Client: The target is heat shock protein 15 from a Gammaproteobacteria bacterium: MRIDRWLWCARFFKSRSAAAEAVRGGHVRVNGQRVKPAHAVKIGDALRCTYAHGNERDVAIVGLPKRRGPPAEAAACYVESAESIERRRRAAEERSARTSFAPPTSGRPDKRTRRLLLKARQRGPLSEP

The starting antibody Fv, numbered sequentially along each chain, is: VH: QVQLQQSGAELVKPGASVKLSCKASGYTFTYSSMHWVKQRPGQGLEWIGEIVPLFDTTNYNQIFEGKATLTVDKSSTTAYLQLSSLTSEDSAVYYCARLYKSYLGMDYWGQGTSVTVSS VL: DIVMTQSPSSLTVTAGEKVTMTCKSSQSFDPDFPEWYFYTWYQQIPGQPPKLLIYWLSKRFSGVPDRFTGSGSGTDFTLTISSVQAEDLAVYYCQNLSRGQRTFGVGTKLELK

The two are predicted to dock like this:
Amino acid sequence: MRIDRWLWCARFFKSRSAAAEAVRGGHVRVNGQRVKPAHAVKIGDALRCTYAHGNERDVAIVGLPKRRGPPAEAAACYVESAESIERRRRAAEERSARTSFAPPTSGRPDKRTRRLLLKARQRGPLSEP
Amino acid sequence: QVQLQQSGAELVKPGASVKLSCKASGYTFTYSSMHWVKQRPGQGLEWIGEIVPLFDTTNYNQIFEGKATLTVDKSSTTAYLQLSSLTSEDSAVYYCARLYKSYLGMDYWGQGTSVTVSS
Amino acid sequence: DIVMTQSPSSLTVTAGEKVTMTCKSSQSFDPDFPEWYFYTWYQQIPGQPPKLLIYWLSKRFSGVPDRFTGSGSGTDFTLTISSVQAEDLAVYYCQNLSRGQRTFGVGTKLELK
């Protein structure tokens, strides 16, 4: 099964073309190596997916889906390491902390800062619903 | 509660085939992989392979390719191990075990099935 | 193909002693890559199926006493029993669940003197 199809079926990306672009761009490593979108994956392969801002997701392949099914079927295809989950949680907290306001001396909250707070709350992980 | 009930002991002749069963209950059978493990008398554990019932996908230890075949029946929540072209080297206890993805570990094991290959 | 080298092959100890056993994977891992997180330890009491003891390198399975500790880094992984009790007499197996090979170590037999 091709890595780009697997990533799409497992709901790491919303489209197969987005998955293929991420693989071509070196944002997906299989067992520590860059691969082509056509690379065949197998059960037990370790994946590292790198997102914007250097966020990383480490998973092991535990299933090879035949289709892009519901989120529960997609989640059954992999297991994420506890360290990877914790890294993503800390990164989310750091993004939220970066949007805190300086004490106002004369003004209202910055529109840009408010927009960043809303964006950070809405931003999902790689495996979107 | 999770339970894996294995079929009874087998006495078979060299060159024959045998099919062992593992009846699962107490969990969603399709979402967890089922593993098979061989243990010869007085020896360690040897991983045979796994099957994910949801996807019907298998993964074998290379030394068991051609020897072992893993299948499932989702309607009866039963996993099967078929061993072909039996020799005395195949005499062992065979375990089924569930790998629960959240632990990434074989958290429930069957009681084991003894296979004896004798001429 | 991953080879798991487990040592020692056997230990004979007095009740209450601390014991340590090790597993070494033949596969070199990048420390930033998650494969070392998929190491497990099993306990097999004679005449019984194996039981899950430690998963994800260091996490104790439900009901496992605090005297059992898993640790390690890179290719070297250890199981420590801080104070051995009579019910700990068993063979202990490590398993690497990475790379689809699911390889067991050969086991460490723990005996009381």
């Amino acid at each position: 099964m091709r890595i780009d199809r697997w990533l799409w079926c497992a709901r790491f990306f919303k489209s197969r073309s987005a998955a293929a672009e991420a693989v071509r761009g070196g944002h997906v490593r299989v067992n520590g190596q860059r691969v082509k979108p056509a690379h065949a994956v197998k059960i037990g392969d370790a994946l590292r997916c790198t997102y914007a801002h250097g966020n990383e997701r480490d998973v092991a392949i535990v299933g090879l889906p035949k289709r892009r099914g519901p989120p529960a079927e997609a989640a059954a295809c992999y297991v994420e390491s506890a360290e990877s989950i914790e890294r993503r949680r800390r990164a989310a907290e750091e993004r939220s902390a970066r949007t805190s306001f300086a004490p106002p001396t004369s003004g209202r909250p910055d529109k840009r800062t408010r927009r960043l707070l809303l964006k950070a709350r809405q931003r999902g992980p790689l495996s979107e619903p | 509660q999770v339970q894996l009930q294995q079929s009874g002991a087998e006495l078979v002749k060299p060159g024959a085939s045998v099919k062992l069963s593992c009846k699962a209950s107490g969990y969603t059978f399709t979402y967890s992989s089922m593993h098979w493990v061989k243990q010869r008398p007085g020896q360690g554990l040897e991983w045979i392979g796994e099957i994910v019932p949801l996807f019907d996908t298998t993964n074998y230890n290379q030394i068991f390719e051609g020897k072992a075949t893993l299948t499932v029946d989702k309607s009866s929540t039963t996993a099967y191990l078929q061993l072909s072209s039996l020799t005395s080297e195949d005499s062992a206890v065979y375990y089924c075990a569930r790998l629960y993805k959240s632990y990434l570990g074989m958290d429930y094991w069957g009681q084991g099935t003894s296979v004896t290959v004798s001429s | 193909d991953i080879v798991m080298t487990q040592s020692p092959s056997s230990l004979t100890v007095t009740a209450g002693e601390k014991v340590t056993m090790t597993c070494k994977s033949s596969q070199s891992f990048d420390p930033d890559f998650p494969e070392w997180y998929f190491y497990t330890w099993y306990q097999q009491i004679p005449g019984q199926p194996p039981k899950l003891l430690i998963y994800w390198l260091s996490k104790r399975f439900s009901g496992v006493p605090d005297r059992f500790t898993g640790s390690g880094s890179g290719t070297d992984f250890t199981l420590t029993i801080s104070s051995v009790q009579a019910e700990d007499l068993a063979v202990y197996y490590c398993q690497n669940l990475s790379r689809g090979q699911r390889t067991f170590g050969v086991g460490t037999k723990l005996e009381l003197k």

Where does it sit?

Consultant: On a site built around the target's strands at Gly44 to Arg48, Asp58 to Ile61 and Tyr78 to Glu80. Beside them lie loops carrying Asn31, Ile43 and Val62 to Lys66, and helical residues including Ala72, Ala76 and Glu83. All structures and outcomes here come from computation, with no affinity measured.

Client: What does VH Y31F do?

Consultant: It is predicted to diminish binding. Tyr31 in CDR-H1 only grazes the target's Ala72 and Ala76, and the variant has no reliable pose. The missing hydroxyl may matter, but the contacts don't show how.

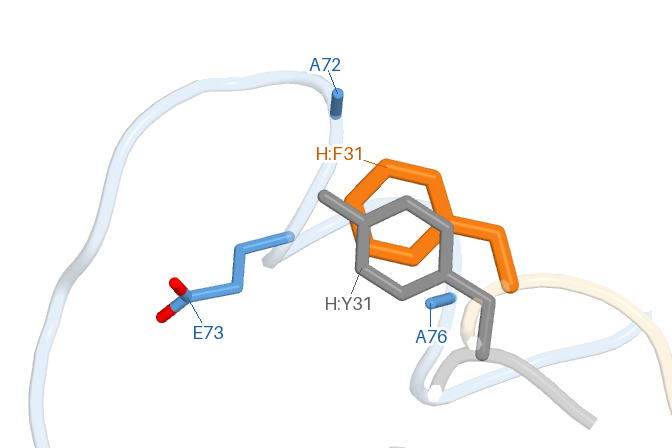
VH Y31F near Ala72, Glu73 and Ala76, with the old side chain gray, the new one orange and target residues blue. Each close-up shows one of several predicted models, with close polar atoms joined by dashes; a bond that most other predictions lack is treated as absent in the text.

Client: And VL G100P?

Consultant: This variant is less likely to bind, by the model. Gly100 in CDR-L3 brushes the target's Ile43 and Gly44, and with proline the placement becomes uncertain. Proline restricts the backbone and removes its amide hydrogen, which may suit this close approach poorly.

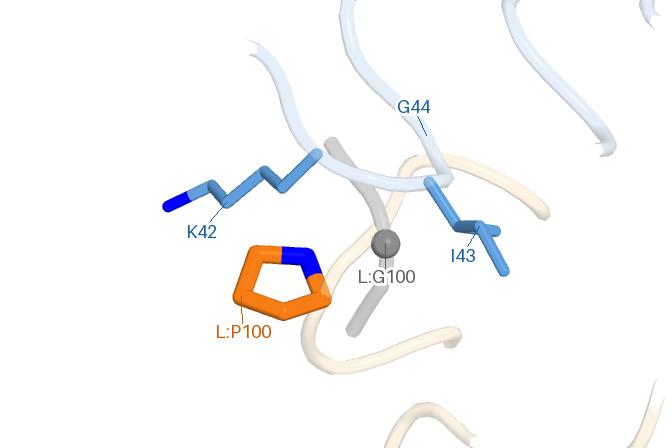
VL G100P laid onto the earlier pose, beside the target's Ile43 and Gly44.

Client: What about reversing a charge with VH E50K?

Consultant: Predicted binding falls. Glu50 in CDR-H2 lies at the edge of the target's Ile43, and the lysine variant finds no convincing pose. A long, positive side chain may fit badly by that nonpolar residue.

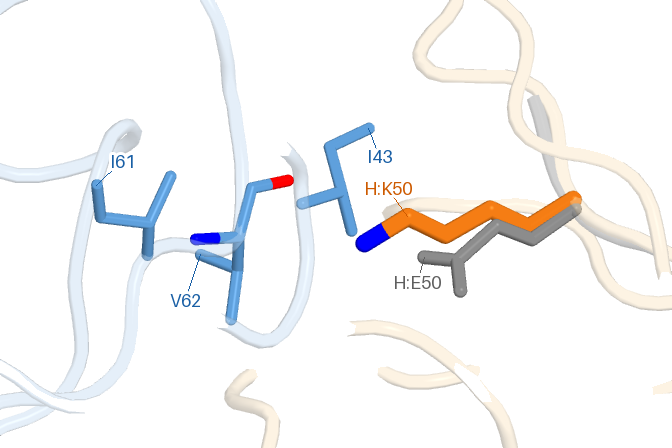
VH E50K laid onto the earlier pose, near the target's Ile43 and Val62.

Client: How does VL K59P fare?

Consultant: It too is predicted to diminish binding, so the starting design stays. Lys59 in CDR-L2 has no lasting target contact, yet the variant loses a dependable pose. Proline may disturb the loop itself.

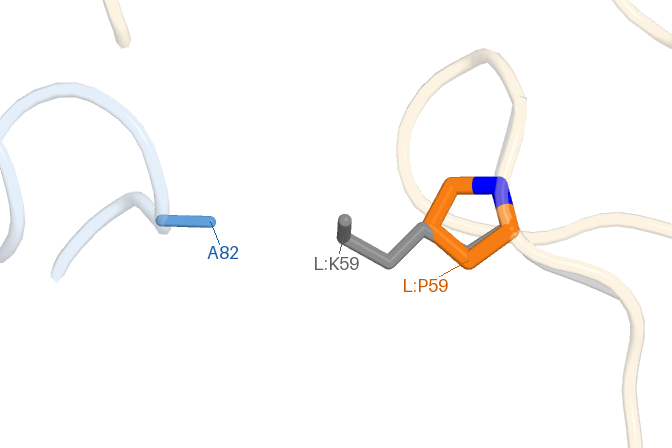
VL K59P laid onto the earlier pose, with the target's Ala82.

Client: What happens with VL L97F?

Consultant: It is far more likely to bind, by the model, and becomes the best design so far. Leu97 in CDR-L3 has no stable hold on the target, whereas phenylalanine rests against Ile43 and Gly44. Glycine leaves its backbone exposed, plausibly a good seat for a flat ring.

Elsewhere, VL Gly100 gains a backbone hydrogen bond with Ile43, VH Lys101 bonds to the backbone of Tyr78, and VL Phe33 meets Arg29. VL Trp56 leaves Ala82, and VL Arg99 loses its hydrogen bond to Asn31.

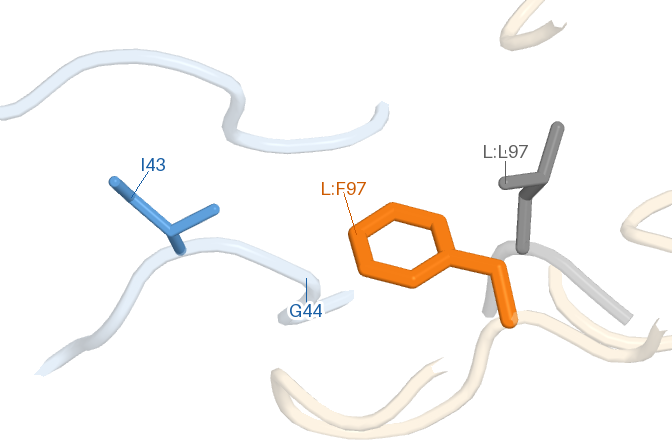
VL L97F with the target's Ile43 and Gly44.

Client: With that in place, what about VL R99F?

Consultant: The change is predicted to diminish binding. Both side chains lie against the target's Asn31, but VL Phe33 loses Arg29. Arginine probably suits this polar spot, near the target's Asp45, better than a nonpolar ring does.

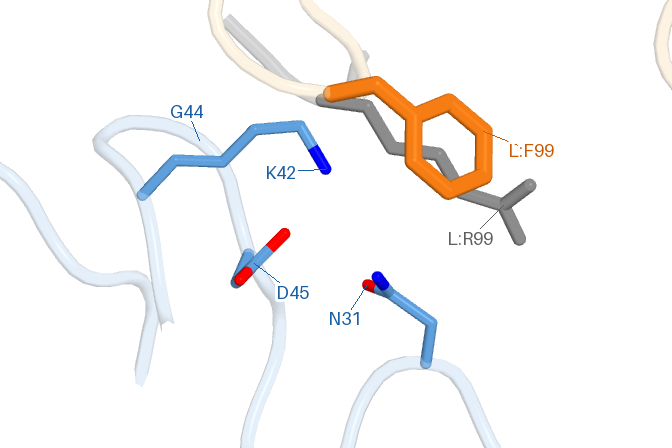
VL R99F near the target's Asn31, Gly44 and Asp45.

Client: And VL F97M?

Consultant: Binding becomes less likely, by the model, so Phe97 stays. Methionine loses the contact with the target's Ile43 and Gly44, and VH Lys101 loses its bond to Tyr78. Since leucine also fails to settle here, the ring's shape seems to matter beyond hydrophobicity alone.

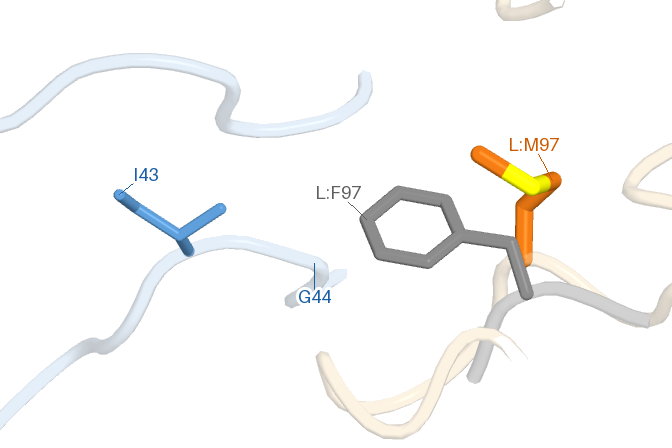
VL F97M beside the target's Ile43 and Gly44.

Client: What does VH S102E do?

Consultant: It is predicted to boost binding and joins Phe97 in the best design so far. Serine and glutamate at this CDR-H3 position both just skim the target's Val79, and VL Phe33 loses Arg29. The contacts leave the gain unexplained.

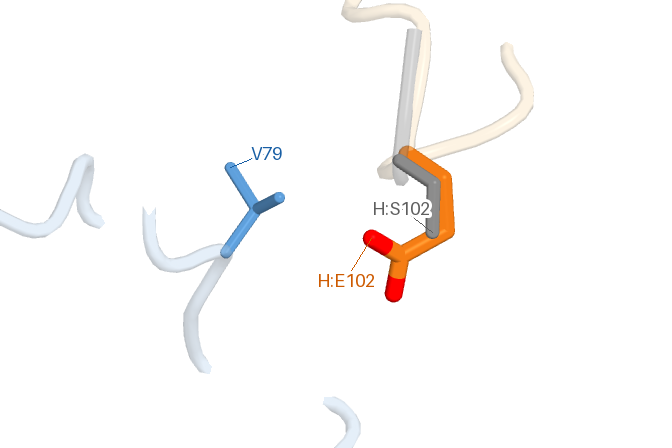
VH S102E near the target's Val79.

Client: How about VH E50L?

Consultant: Predicted binding is about the same, and Glu50 stays. Leucine sits more firmly against the target's Ile43, while VH Tyr31 loses Ala72. The negative charge therefore looks dispensable, and the earlier trouble probably comes from lysine itself.

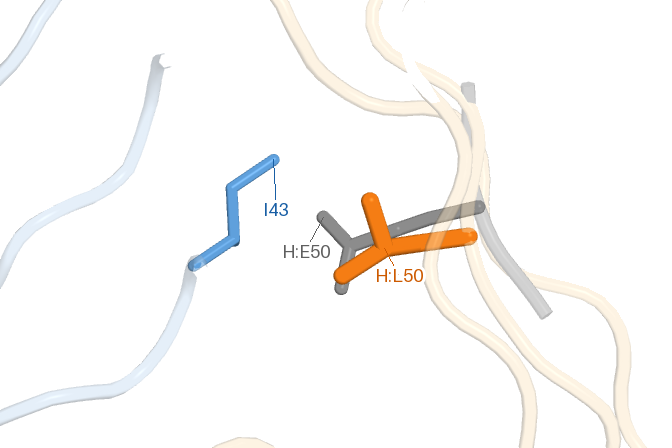
VH E50L beside the target's Ile43.

Client: And VH L104Y?

Consultant: The model makes this variant less likely to bind. Leu104 in CDR-H3 contacts the target's Val79, and tyrosine reaches Val62 as well. However, VH Lys101 gives up Val62 and picks up Val79, so the larger ring may be displacing a useful neighbor.

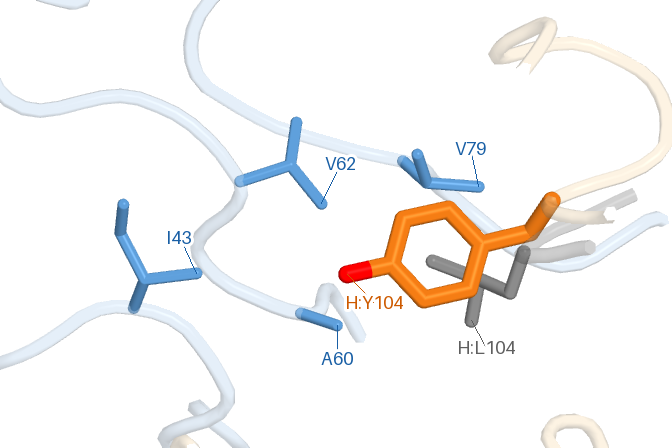
VH L104Y among the target's Ala60, Val62 and Val79.

Client: What comes of VH L54M?

Consultant: The change is predicted to leave binding much as it is, and is not kept. Leu54 in CDR-H2 leans on the target's Glu73. Methionine adds Ala76, but VH Tyr31 loses Ala72, perhaps an even trade along that helix.

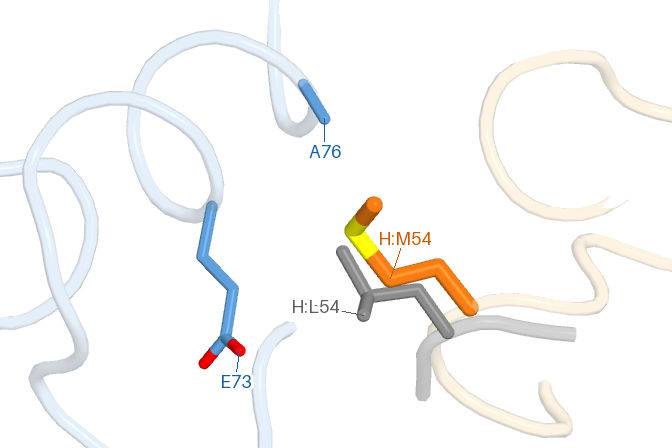
VH L54M with the target's Glu73 and Ala76.

Client: What about VL W56L?

Consultant: It is predicted to diminish binding. Trp56 in CDR-L2 covers the target's Val79 and Ser81, and leucine, apparently too short, holds neither. VL Phe33 also swaps Gly32 for Leu47, and VH Tyr31 loses Ala72.

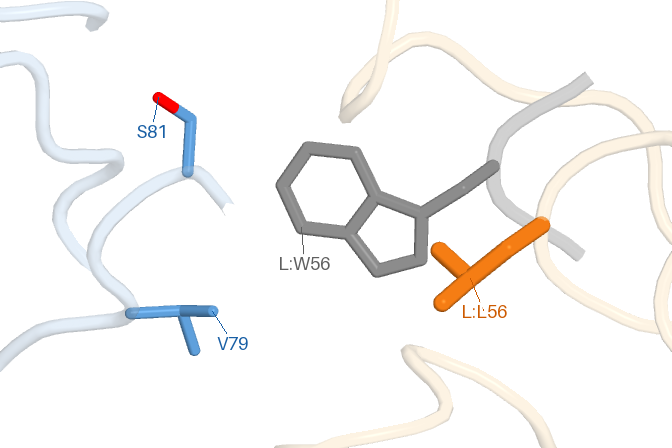
VL W56L near the target's Val79 and Ser81.

Client: And VH F55K?

Consultant: That variant is far less likely to bind, by the model. Phe55 in CDR-H2 nestles against the target's Gly63, Leu64, Pro65 and Cys77, and with lysine no trustworthy pose emerges. A flexible, charged side chain is presumably a poor substitute on this largely nonpolar patch.

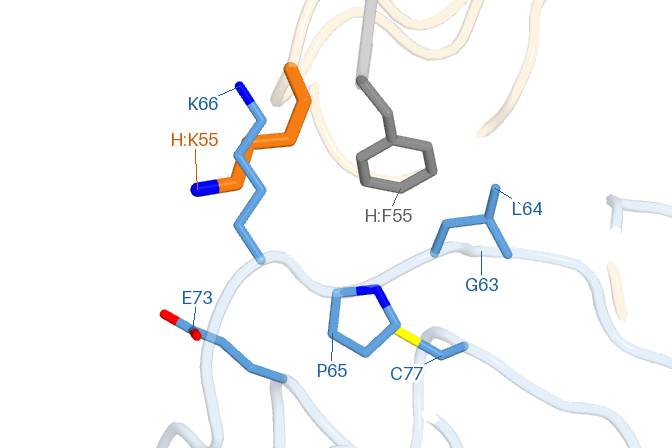
VH F55K with the target's Gly63, Leu64, Pro65 and Cys77.

Client: How does VH V52F turn out?

Consultant: It is predicted to boost binding and is added to the best design so far. Val52 in CDR-H2 scarcely reaches the target's Ile43 and Val62, while phenylalanine lies against Val62 and Gly63. VH Tyr31 also gains Ala76. The ring likely fills spare room, again over a hydrophobic residue followed by glycine.

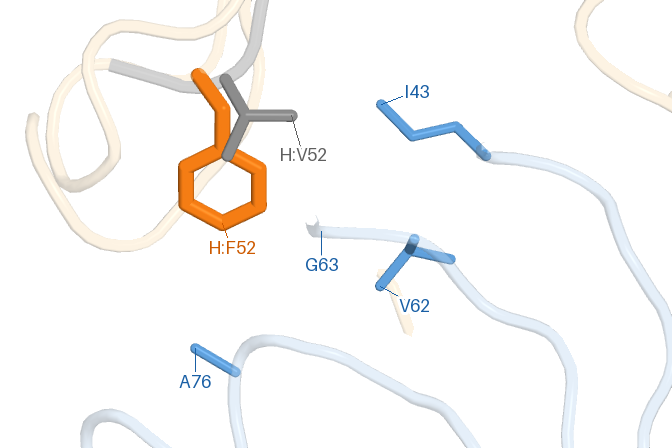
VH V52F near the target's Ile43, Val62 and Gly63.

Client: What does VL F38M do?

Consultant: The variant is about equally likely to bind, by the model, so Phe38 remains. Both side chains at this CDR-L1 position cover the target's Ala46 and Ala60, suggesting that nonpolar bulk is enough.

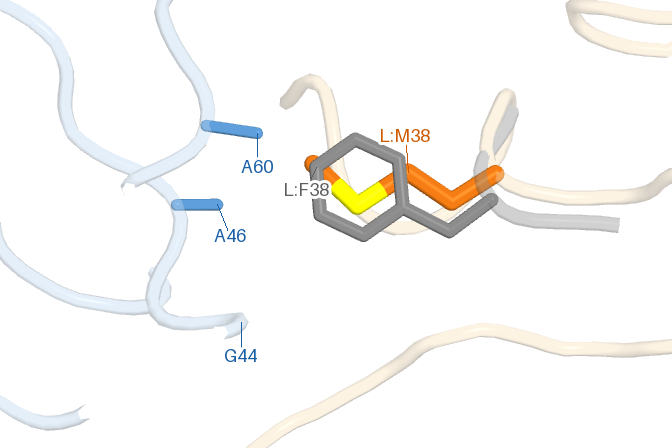
VL F38M with the target's Ala46 and Ala60.

Client: And VL Y37L?

Consultant: Predicted binding hardly moves, and Tyr37 stays. The tyrosine in CDR-L1 rests on the target's Glu83, which leucine only grazes, so that contact seems to contribute little.

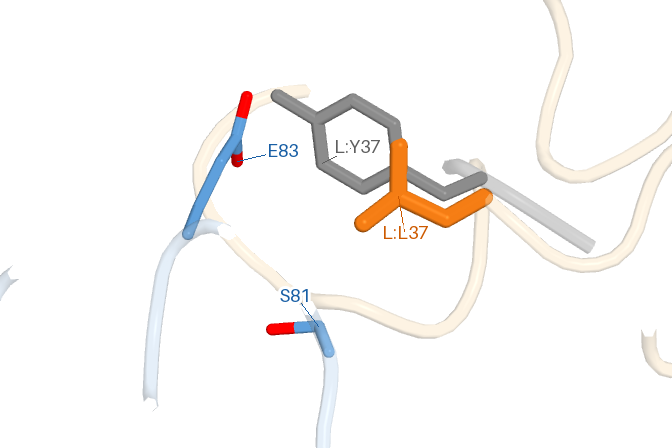
VL Y37L near the target's Ser81 and Glu83.

Client: What about VL S98T?

Consultant: It makes no clear difference to predicted binding and is not carried forward. Ser98 in CDR-L3 lightly touches the target's Gly44, and threonine makes no lasting contact, so little appears to be at stake.

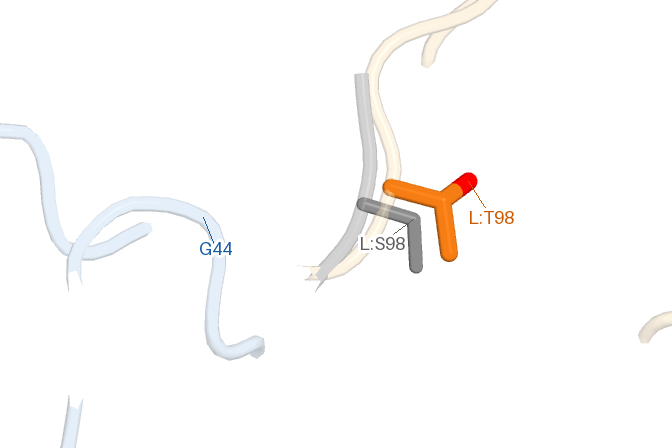
VL S98T beside the target's Gly44.

Client: Which design comes out best overall?

Consultant: The one with VL L97F and VH V52F+S102E. It has a confidently modelled interface and is far more likely to bind than the start, by the model. Its sequence is: VH: QVQLQQSGAELVKPGASVKLSCKASGYTFTYSSMHWVKQRPGQGLEWIGEIFPLFDTTNYNQIFEGKATLTVDKSSTTAYLQLSSLTSEDSAVYYCARLYKEYLGMDYWGQGTSVTVSS VL: DIVMTQSPSSLTVTAGEKVTMTCKSSQSFDPDFPEWYFYTWYQQIPGQPPKLLIYWLSKRFSGVPDRFTGSGSGTDFTLTISSVQAEDLAVYYCQNFSRGQRTFGVGTKLELK

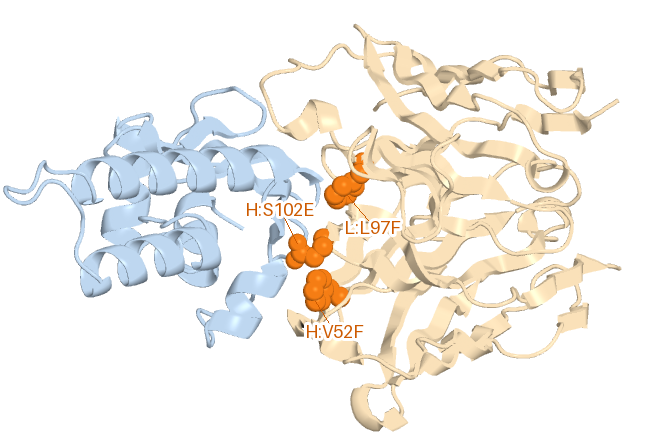
The final complex, with the target pale blue, the binder pale orange and the changed side chains as orange spheres.

Client: So what does this target want from a binder?

Consultant: The predictions favor aromatic rings on its nonpolar patches and exposed backbone: VL Phe97 on Ile43 and Gly44, VH Phe52 on Val62 and Gly63, VH Phe55 on Gly63 to Pro65 and Cys77, and VL Trp56 on Val79 and Ser81.

Hydrogen bonds to the target's backbone accompany them, from VL Arg99 and Gly100 to Gly44 and Ile43, and from VH Lys101 to Ala75 and Tyr78. VL Asp32 adds a backbone bond with Arg48. The model also prefers tyrosine at VH 31 and glutamate at VH 102, for unclear reasons, and tolerates the alternatives tried at VH 54 and VL 37, 38 and 98.

The predictions argue against lysine at VH 50 or 55, proline at VL 59 or 100, and replacing the rings at VL 56 or 97 with aliphatic side chains. Nor does a ring help everywhere: leucine is favored at VH 104 and arginine at VL 99. Added bulk seems to pay where it reaches uncovered target surface without displacing a neighbor.